# Fitting a nanobody to thiamine-phosphate synthase

This site on thiamine-phosphate synthase from Eubacteriales mixes charged and hydrophobic side chains across helices, strands and loops. The chemical problem is to cover nonpolar surface without stripping water from charges that then find no partner. All structures and binding effects here are computed predictions, not measurements.

Target sequence: MNLLKRDHDILYLIASLEAGEDRINEALKAGVDVIQLREKGISSAEYLKRARLIRRMASLYDVTFIINDRVDIAVLSDADGVHLGRSDLPVSEARKLMGEHRLIGATARTPKEAQKAQADGADYIGSGAWFSTRTKSDAVFLSRETYGKIRRSLVIPSLAVGGITAENCREPIAMGADGVAVSAGLLGESDIQNAVLLFRANMQQ

Starting nanobody: QVQLQESGGGLVQAGGSLRLSCAVSGIPPGLYRAYWYRQAPGKQRELVAIINVLGYTLYADSAKGRFTISRDNTKNTVYLQMDNLKPEDTAVYYCNAARGLTSYWGQGTQVTVSS

Computed backbone of the complex, before any changes:
Amino acid sequence: MNLLKRDHDILYLIASLEAGEDRINEALKAGVDVIQLREKGISSAEYLKRARLIRRMASLYDVTFIINDRVDIAVLSDADGVHLGRSDLPVSEARKLMGEHRLIGATARTPKEAQKAQADGADYIGSGAWFSTRTKSDAVFLSRETYGKIRRSLVIPSLAVGGITAENCREPIAMGADGVAVSAGLLGESDIQNAVLLFRANMQQ
Amino acid sequence: QVQLQESGGGLVQAGGSLRLSCAVSGIPPGLYRAYWYRQAPGKQRELVAIINVLGYTLYADSAKGRFTISRDNTKNTVYLQMDNLKPEDTAVYYCNAARGLTSYWGQGTQVTVSS
Repeated sequence: MNLLKRDHDILYLIASLEAGEDRINEALKAGVDVIQLREKGISSAEYLKRARLIRRMASLYDVTFIINDRVDIAVLSDADGVHLGRSDLPVSEARKLMGEHRLIGATARTPKEAQKAQADGADYIGSGAWFSTRTKSDAVFLSRETYGKIRRSLVIPSLAVGGITAENCREPIAMGADGVAVSAGLLGESDIQNAVLLFRANMQQ
Repeated sequence: QVQLQESGGGLVQAGGSLRLSCAVSGIPPGLYRAYWYRQAPGKQRELVAIINVLGYTLYADSAKGRFTISRDNTKNTVYLQMDNLKPEDTAVYYCNAARGLTSYWGQGTQVTVSS
């Protein structure tokens, strides 16, 4: 029997340089597919400086590089794309600045939001929160039923986000997610390379 | 179009060795991360080894010290050298090549280790 798997199991790292350059390097070396640089509470100049460092690190390992929120930083740092939250620029406006070849990811918590972002030209959707996390105040969890509706409405990749660890990542994959977006669940581990191995092992169906 | 074809599986006695090959076409050599996974009957697929675009390798605990992942960029082929094989290594072995948001799977090759 020919068991060709068509969907990509994406391991997507969300990081601040506050996690440590060496720890980020270990994750990139170990084979995460994507790194999103997510910085809050810093100046635009500092964000750009950090973005250019991550650009160089990601290029060394041929890892896709995404900037959170800031379309201007994404363009200026030569990122591969930008990820837009629900209060950031609309996908259609960001596309005007990003051009046709850079990636735009979007957060969606309902099927309507997901379909609109897809119709407006998003390349992937992130949906959460799946599980509780200590890294942000998250009062709203995404129900499994709502995620099922979101997933069925999409032809572009769907990423599960929010509280994902190596121990729980199989659930969203089993429900049809094309990958997981992780931060503390990977960068909070003492052995980064082993953590990547565990994510890879546990996401496979 | 991208294609991955595994070969080199078969029946081997415990303690023996096999070398699996994954011939890759449609992606230039050195522009993808490569993985070996395996799946035994009734078990979930598990990671065996990773090799990144610079040739750094990482192994699951079950493979450390016995298996070696490598690549030959002139042949665009990824290998898994498996030594000191045990019956619990019996599985279908799959290669996977990944770049960006996309990856590709081979069809798998059966490895059977008899006691």

Numbering runs sequentially along each chain, not by an antibody scheme. Each candidate makes one edit to the parent, the best design so far. The first parent is the starting nanobody, which has no reliable predicted placement on the target.

## 1. Y56F

The edit removes the hydroxyl from binder Y56 in CDR2, which has no assignable contacts. Predicted affinity falls. The binding mode remains uncertain, so contacts offer no explanation.

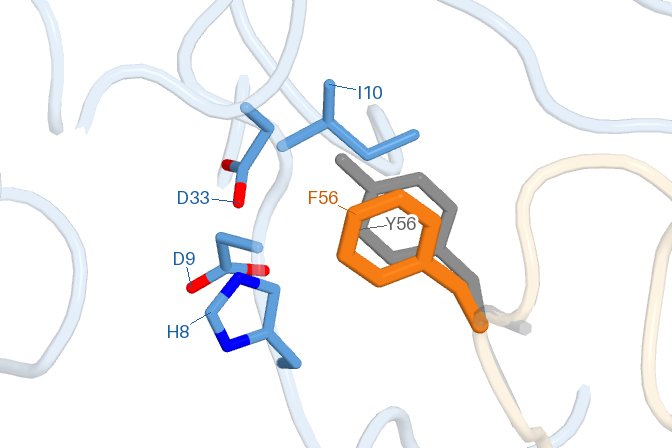
Y56F near target H8, D9, I10 and D33, with the parent overlaid on the new pose; old side chains are gray, new ones orange and target residues blue. In every panel, a dashed line is a polar contact in that particular model; the text counts only contacts that most of the models share.

## 2. Y56K

The same tyrosine, with no known partner, becomes a flexible, positive lysine. This candidate is a poorer predicted binder. It also lacks a dependable pose from which to infer a cause.

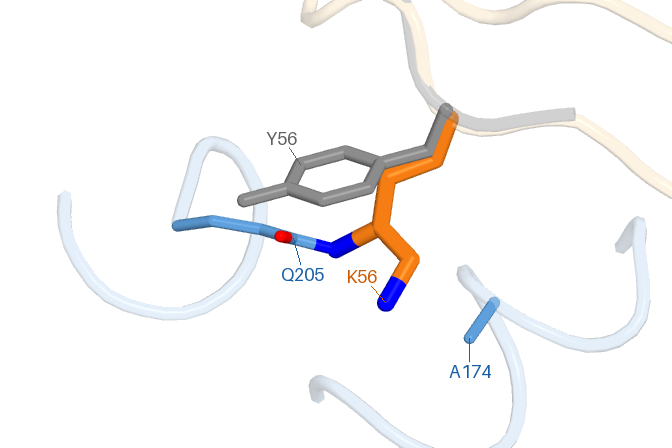
Y56K with target A174 and Q205, the parent overlaid on the new pose.

## 3. Y35W

Binder Y35 in CDR1, whose contacts are likewise undefined, gets a larger ring system. Predicted binding is reduced. The nanobody is still not convincingly placed, and the reason is unknown.

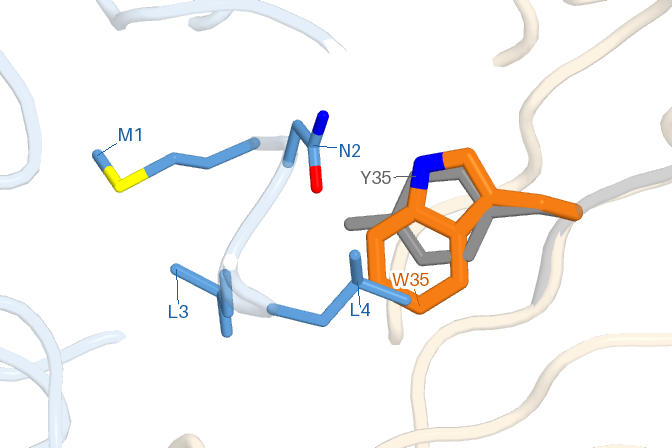
Y35W with target M1, N2, L3 and L4, the parent overlaid on the new pose.

## 4. S103L

Hydrophobic leucine replaces binder S103, a small polar CDR3 residue with no established partner. Predicted affinity is lower. No trustworthy interface emerges to explain this, and the starting design remains the parent.

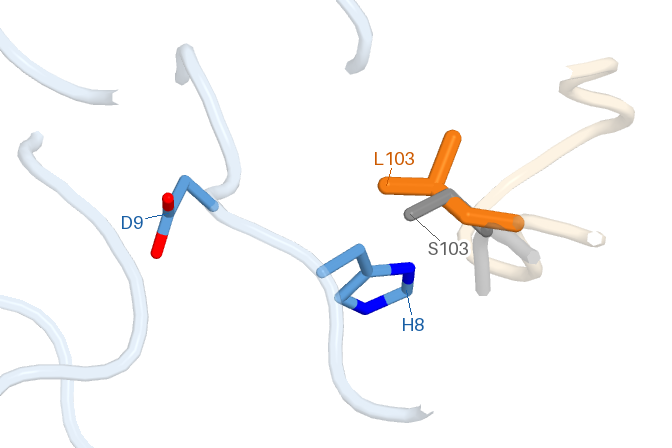
S103L beside target H8 and D9.

## 5. L31I

Binder L31 in CDR1, also without defined contacts, becomes its isomer isoleucine. Predicted affinity rises, and the edit is carried forward. The nanobody now has a credible pose, in which I31 just grazes target D62. So slight a contact hardly explains the gain; branching nearer the backbone may instead shape the loop.

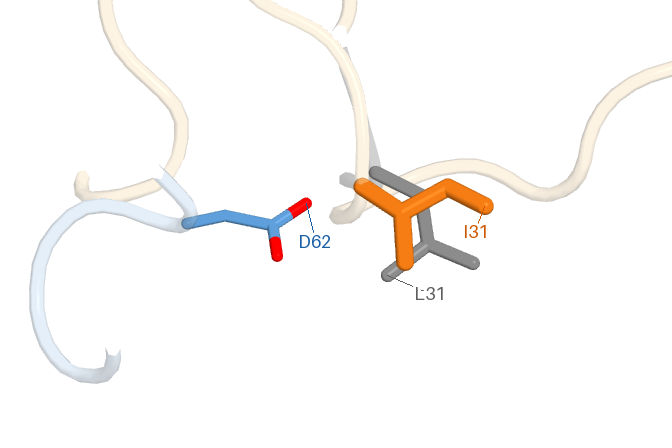
L31I beside target D62.

## 6. L54V

Binder L54 in CDR2 rests against target L60 and Y61, and the edit shortens it by one carbon. The result is a better predicted binder and becomes the parent. V54 keeps only the Y61 contact, while binder Y35 loses a hydrogen bond to the backbone of target G31. These losses do not account for the improvement.

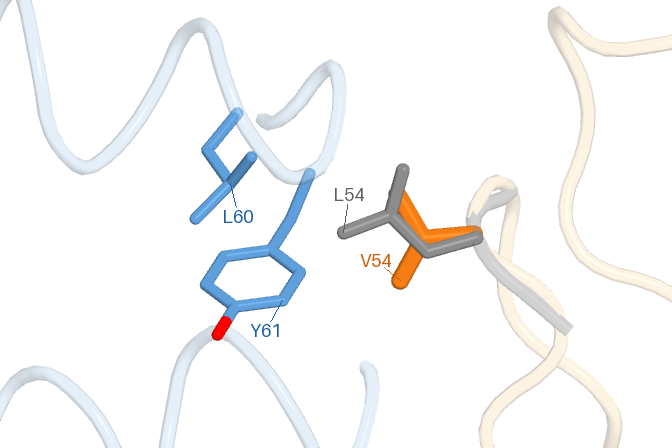
L54V with target L60 and Y61.

## 7. I50W

Tryptophan replaces binder I50, a CDR2 residue lying against target L197. Predicted affinity falls sharply. The complex no longer has a reliable pose, plausibly because the double ring is too large for this space.

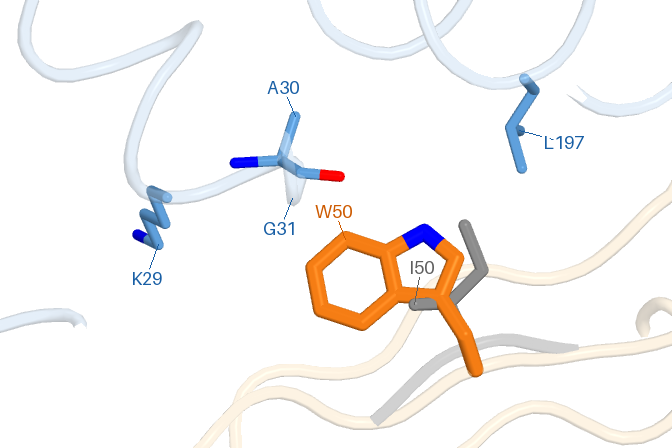
I50W with target K29, A30, G31 and L197.

## 8. R33L

Binder R33 in CDR1 contacts target G31 and D33, forms a salt bridge with D33, and lies near the like charge of target R200. The edit substitutes neutral leucine. Predicted binding is greatly reduced, and the pose becomes uncertain. Pairing with the aspartate probably matters more than any relief from repulsion.

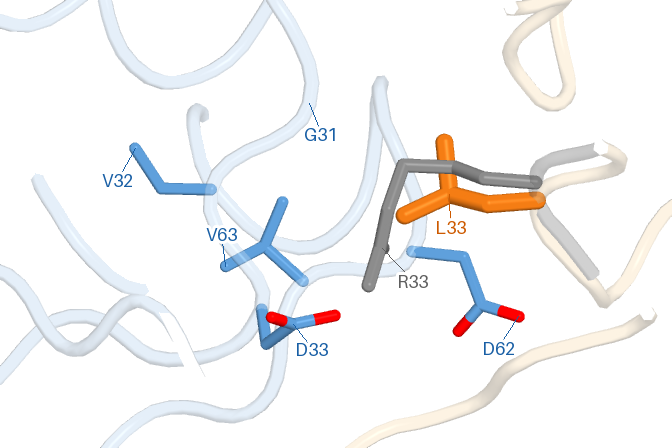
R33L with target G31, V32, D33, D62 and V63.

## 9. L101F

Binder L101 in CDR3, which touches target I10, becomes aromatic. Predicted affinity is much higher, making this the new parent. F101 reaches target I10, Y12, V34, L103, Y124 and P157, although binder W105 loses contact with target Q204. The broad ring likely fills a hydrophobic pocket, formed mostly by strands, that leucine only begins to occupy.

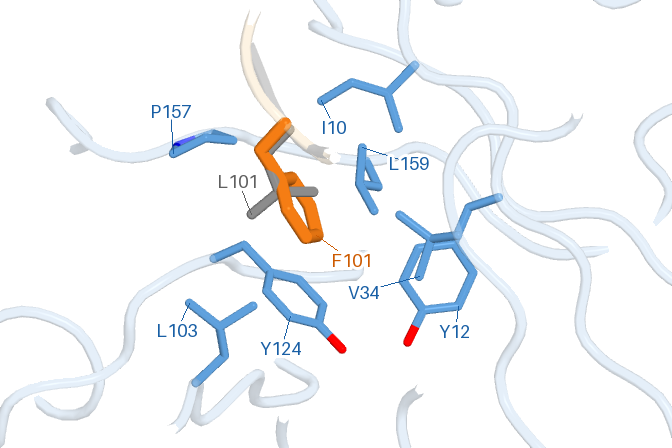
L101F among target I10, Y12, V34, L103, Y124, P157 and L159.

## 10. I50F

In this parent, binder I50 only brushes target A30 and L197; the edit makes it phenylalanine. Predicted binding is essentially unchanged, so the parent stays. F50 lies against target A30 and G31. Binder Y35 gains hydrogen bonds to target R200 and the G31 backbone. Binder R33 moves its backbone hydrogen bond from target G31 to D62 and loses packing against D33. The changes may cancel, and a single ring seems to fit where tryptophan does not.

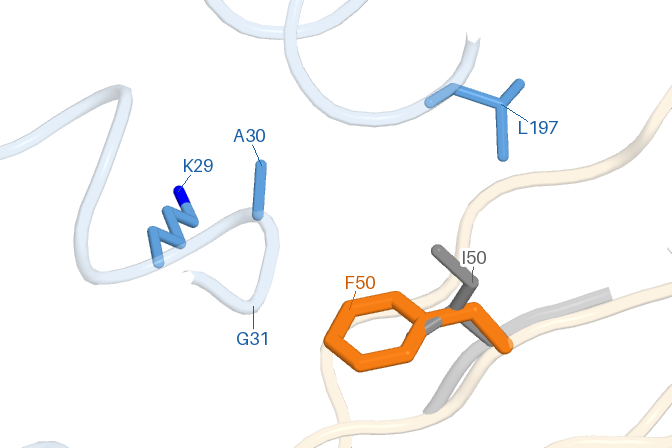
I50F with target K29, A30, G31 and L197.

## 11. F101I

Isoleucine replaces binder F101, the ring seated among target I10, Y12 and their hydrophobic neighbors. This is a far poorer predicted binder. Like leucine before it, I101 reaches only I10, suggesting that the pocket needs a ring's size and shape as well as hydrophobicity. Elsewhere, binder R45 loses its hydrogen bond to target Q204, while target R200 gains one from binder Y35 and sits closer to the positive binder R33.

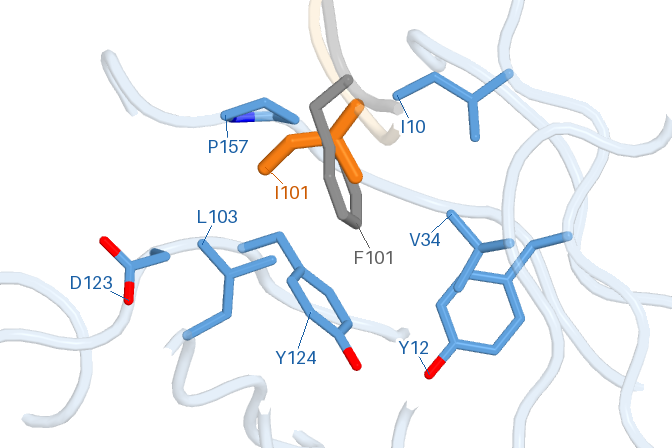
F101I among target I10, Y12, V34, L103, D123, Y124 and P157.

## 12. I31K

Binder I31, in glancing contact with target D62, becomes positively charged. Predicted affinity stays about level, and the edit is not kept. K31 also merely skims D62 and forms no salt bridge. A nearby opposite charge apparently adds little unless the groups actually pair.

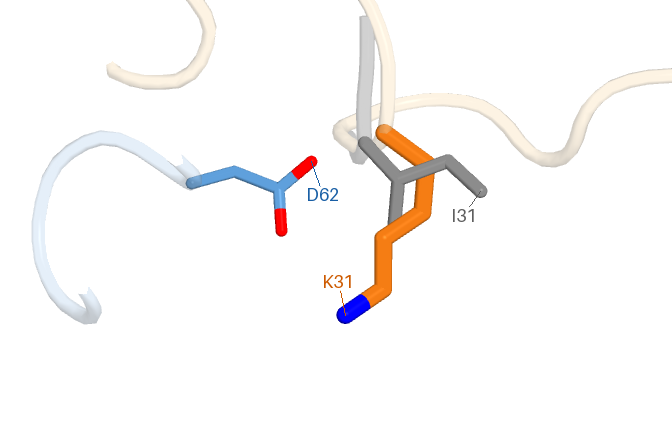
I31K beside target D62.

## 13. Y35E

Glutamate replaces binder Y35, whose ring lies against target H8 and R200. Predicted binding is about the same, and the parent is retained. E35 forms a salt bridge with R200, but other contacts go: binder L47 with R200, binder R33's packing against target D33, and binder N96's hydrogen bond to H8. Binder R33 also comes close to R200. The new ion pair probably just offsets these costs.

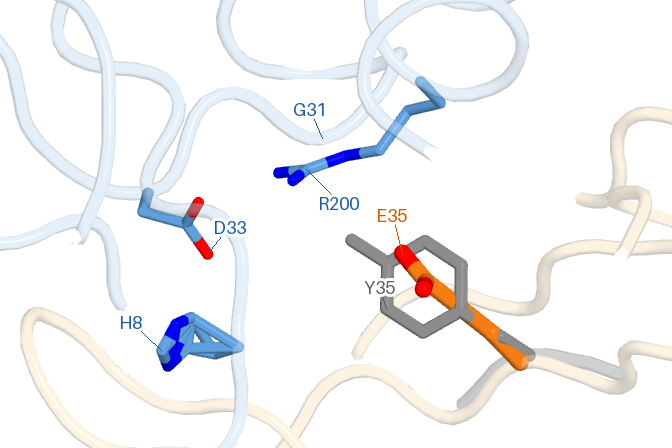
Y35E with target H8, G31, D33 and R200.

## 14. R99G

Binder R99 in CDR3 makes a salt bridge with target D62, and the edit removes its side chain. Predicted affinity drops steeply. G99 has no persistent target contact. The lost ion pair is the likely cause, though glycine may also loosen the loop that carries F101.

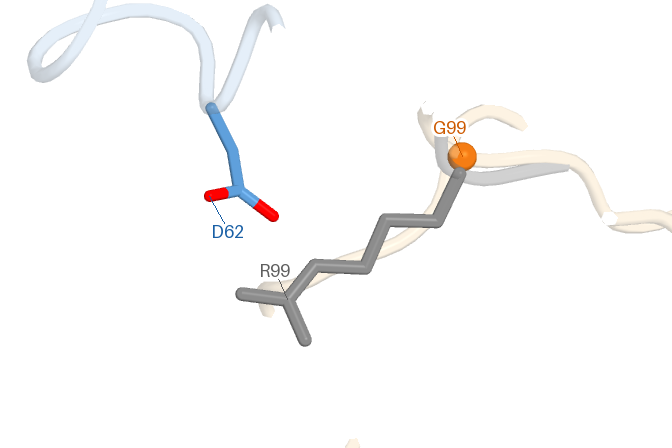
R99G beside target D62.

## 15. L58Y

Binder L58 in CDR2 sits against the small target residue A30 and here becomes tyrosine. Predicted affinity is far lower. Y58 contacts target M175 and G176 instead, and binder Y56 loses both its packing and its hydrogen bond with target Q193. This suggests that the ring does not fit at A30 and displaces the nanobody.

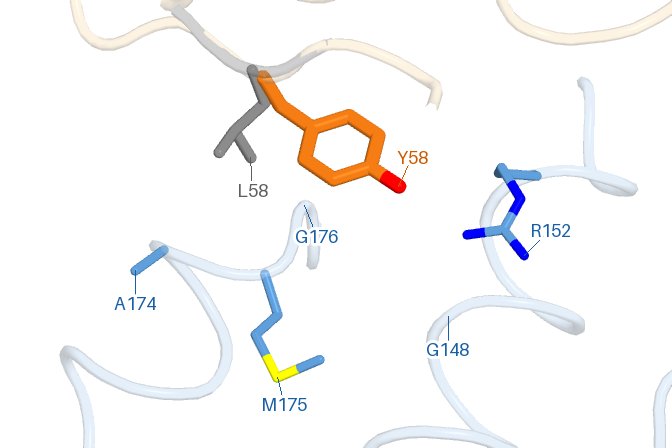
L58Y with target G148, R152, A174, M175 and G176, the parent overlaid on the new pose.

## 16. L58W

The same leucine beside target A30 becomes tryptophan. The candidate is a much poorer predicted binder, with no dependable pose. Both aromatic replacements point to limited room against this helix.

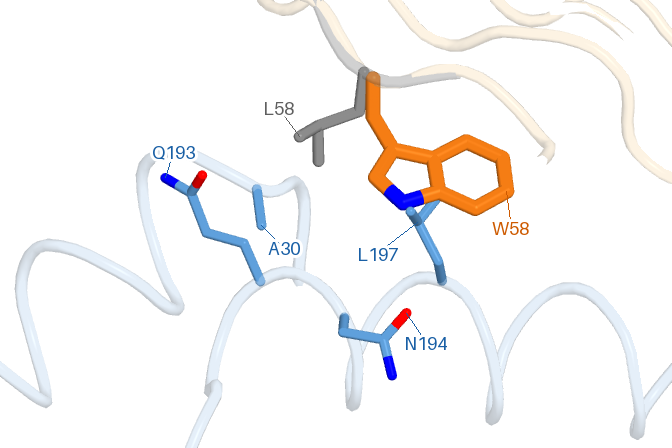
L58W with target A30, Q193, N194 and L197, the variant overlaid on the parent's pose.

## What the predictions favor

The best design is candidate 9, carrying L31I, L54V and L101F. It is a far better predicted binder than the start, with a confidently modelled interface.

Final nanobody: QVQLQESGGGLVQAGGSLRLSCAVSGIPPGIYRAYWYRQAPGKQRELVAIINVVGYTLYADSAKGRFTISRDNTKNTVYLQMDNLKPEDTAVYYCNAARGFTSYWGQGTQVTVSS

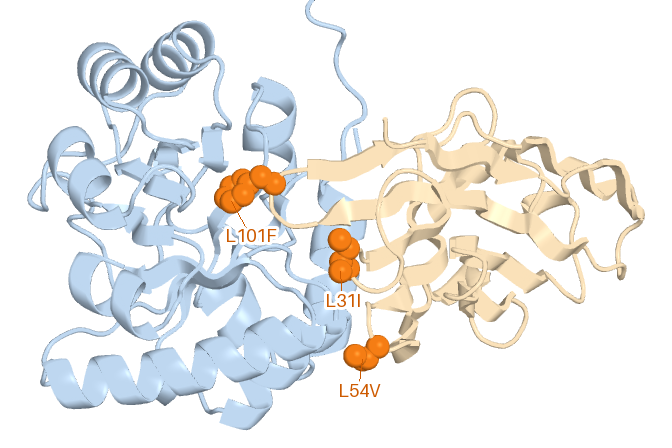
The final complex, with the target pale blue, the binder pale orange and the side chains that differ from the start as orange spheres.

The predictions favor an aromatic anchor supported by paired charges. Binder position 101 calls for phenylalanine, over leucine or isoleucine, in the pocket around target I10, Y12 and Y124. Arginines at binder positions 33 and 99 pair with target D33 and D62, respectively.

Compact aliphatic side chains suit the helices, with binder V54 against target Y61 and binder L58 against target A30. Binder Y56 hydrogen-bonds to target Q193, and binder N96 and S103 to target H8, although these bonds are not tested in isolation.

Some binder positions allow a choice: isoleucine or lysine at 31, tyrosine or glutamate at 35, and isoleucine or phenylalanine at 50. The changes to avoid are removing either of the two paired arginines, giving up the ring at 101, and introducing tryptophan at 50 or a bulky aromatic at 58.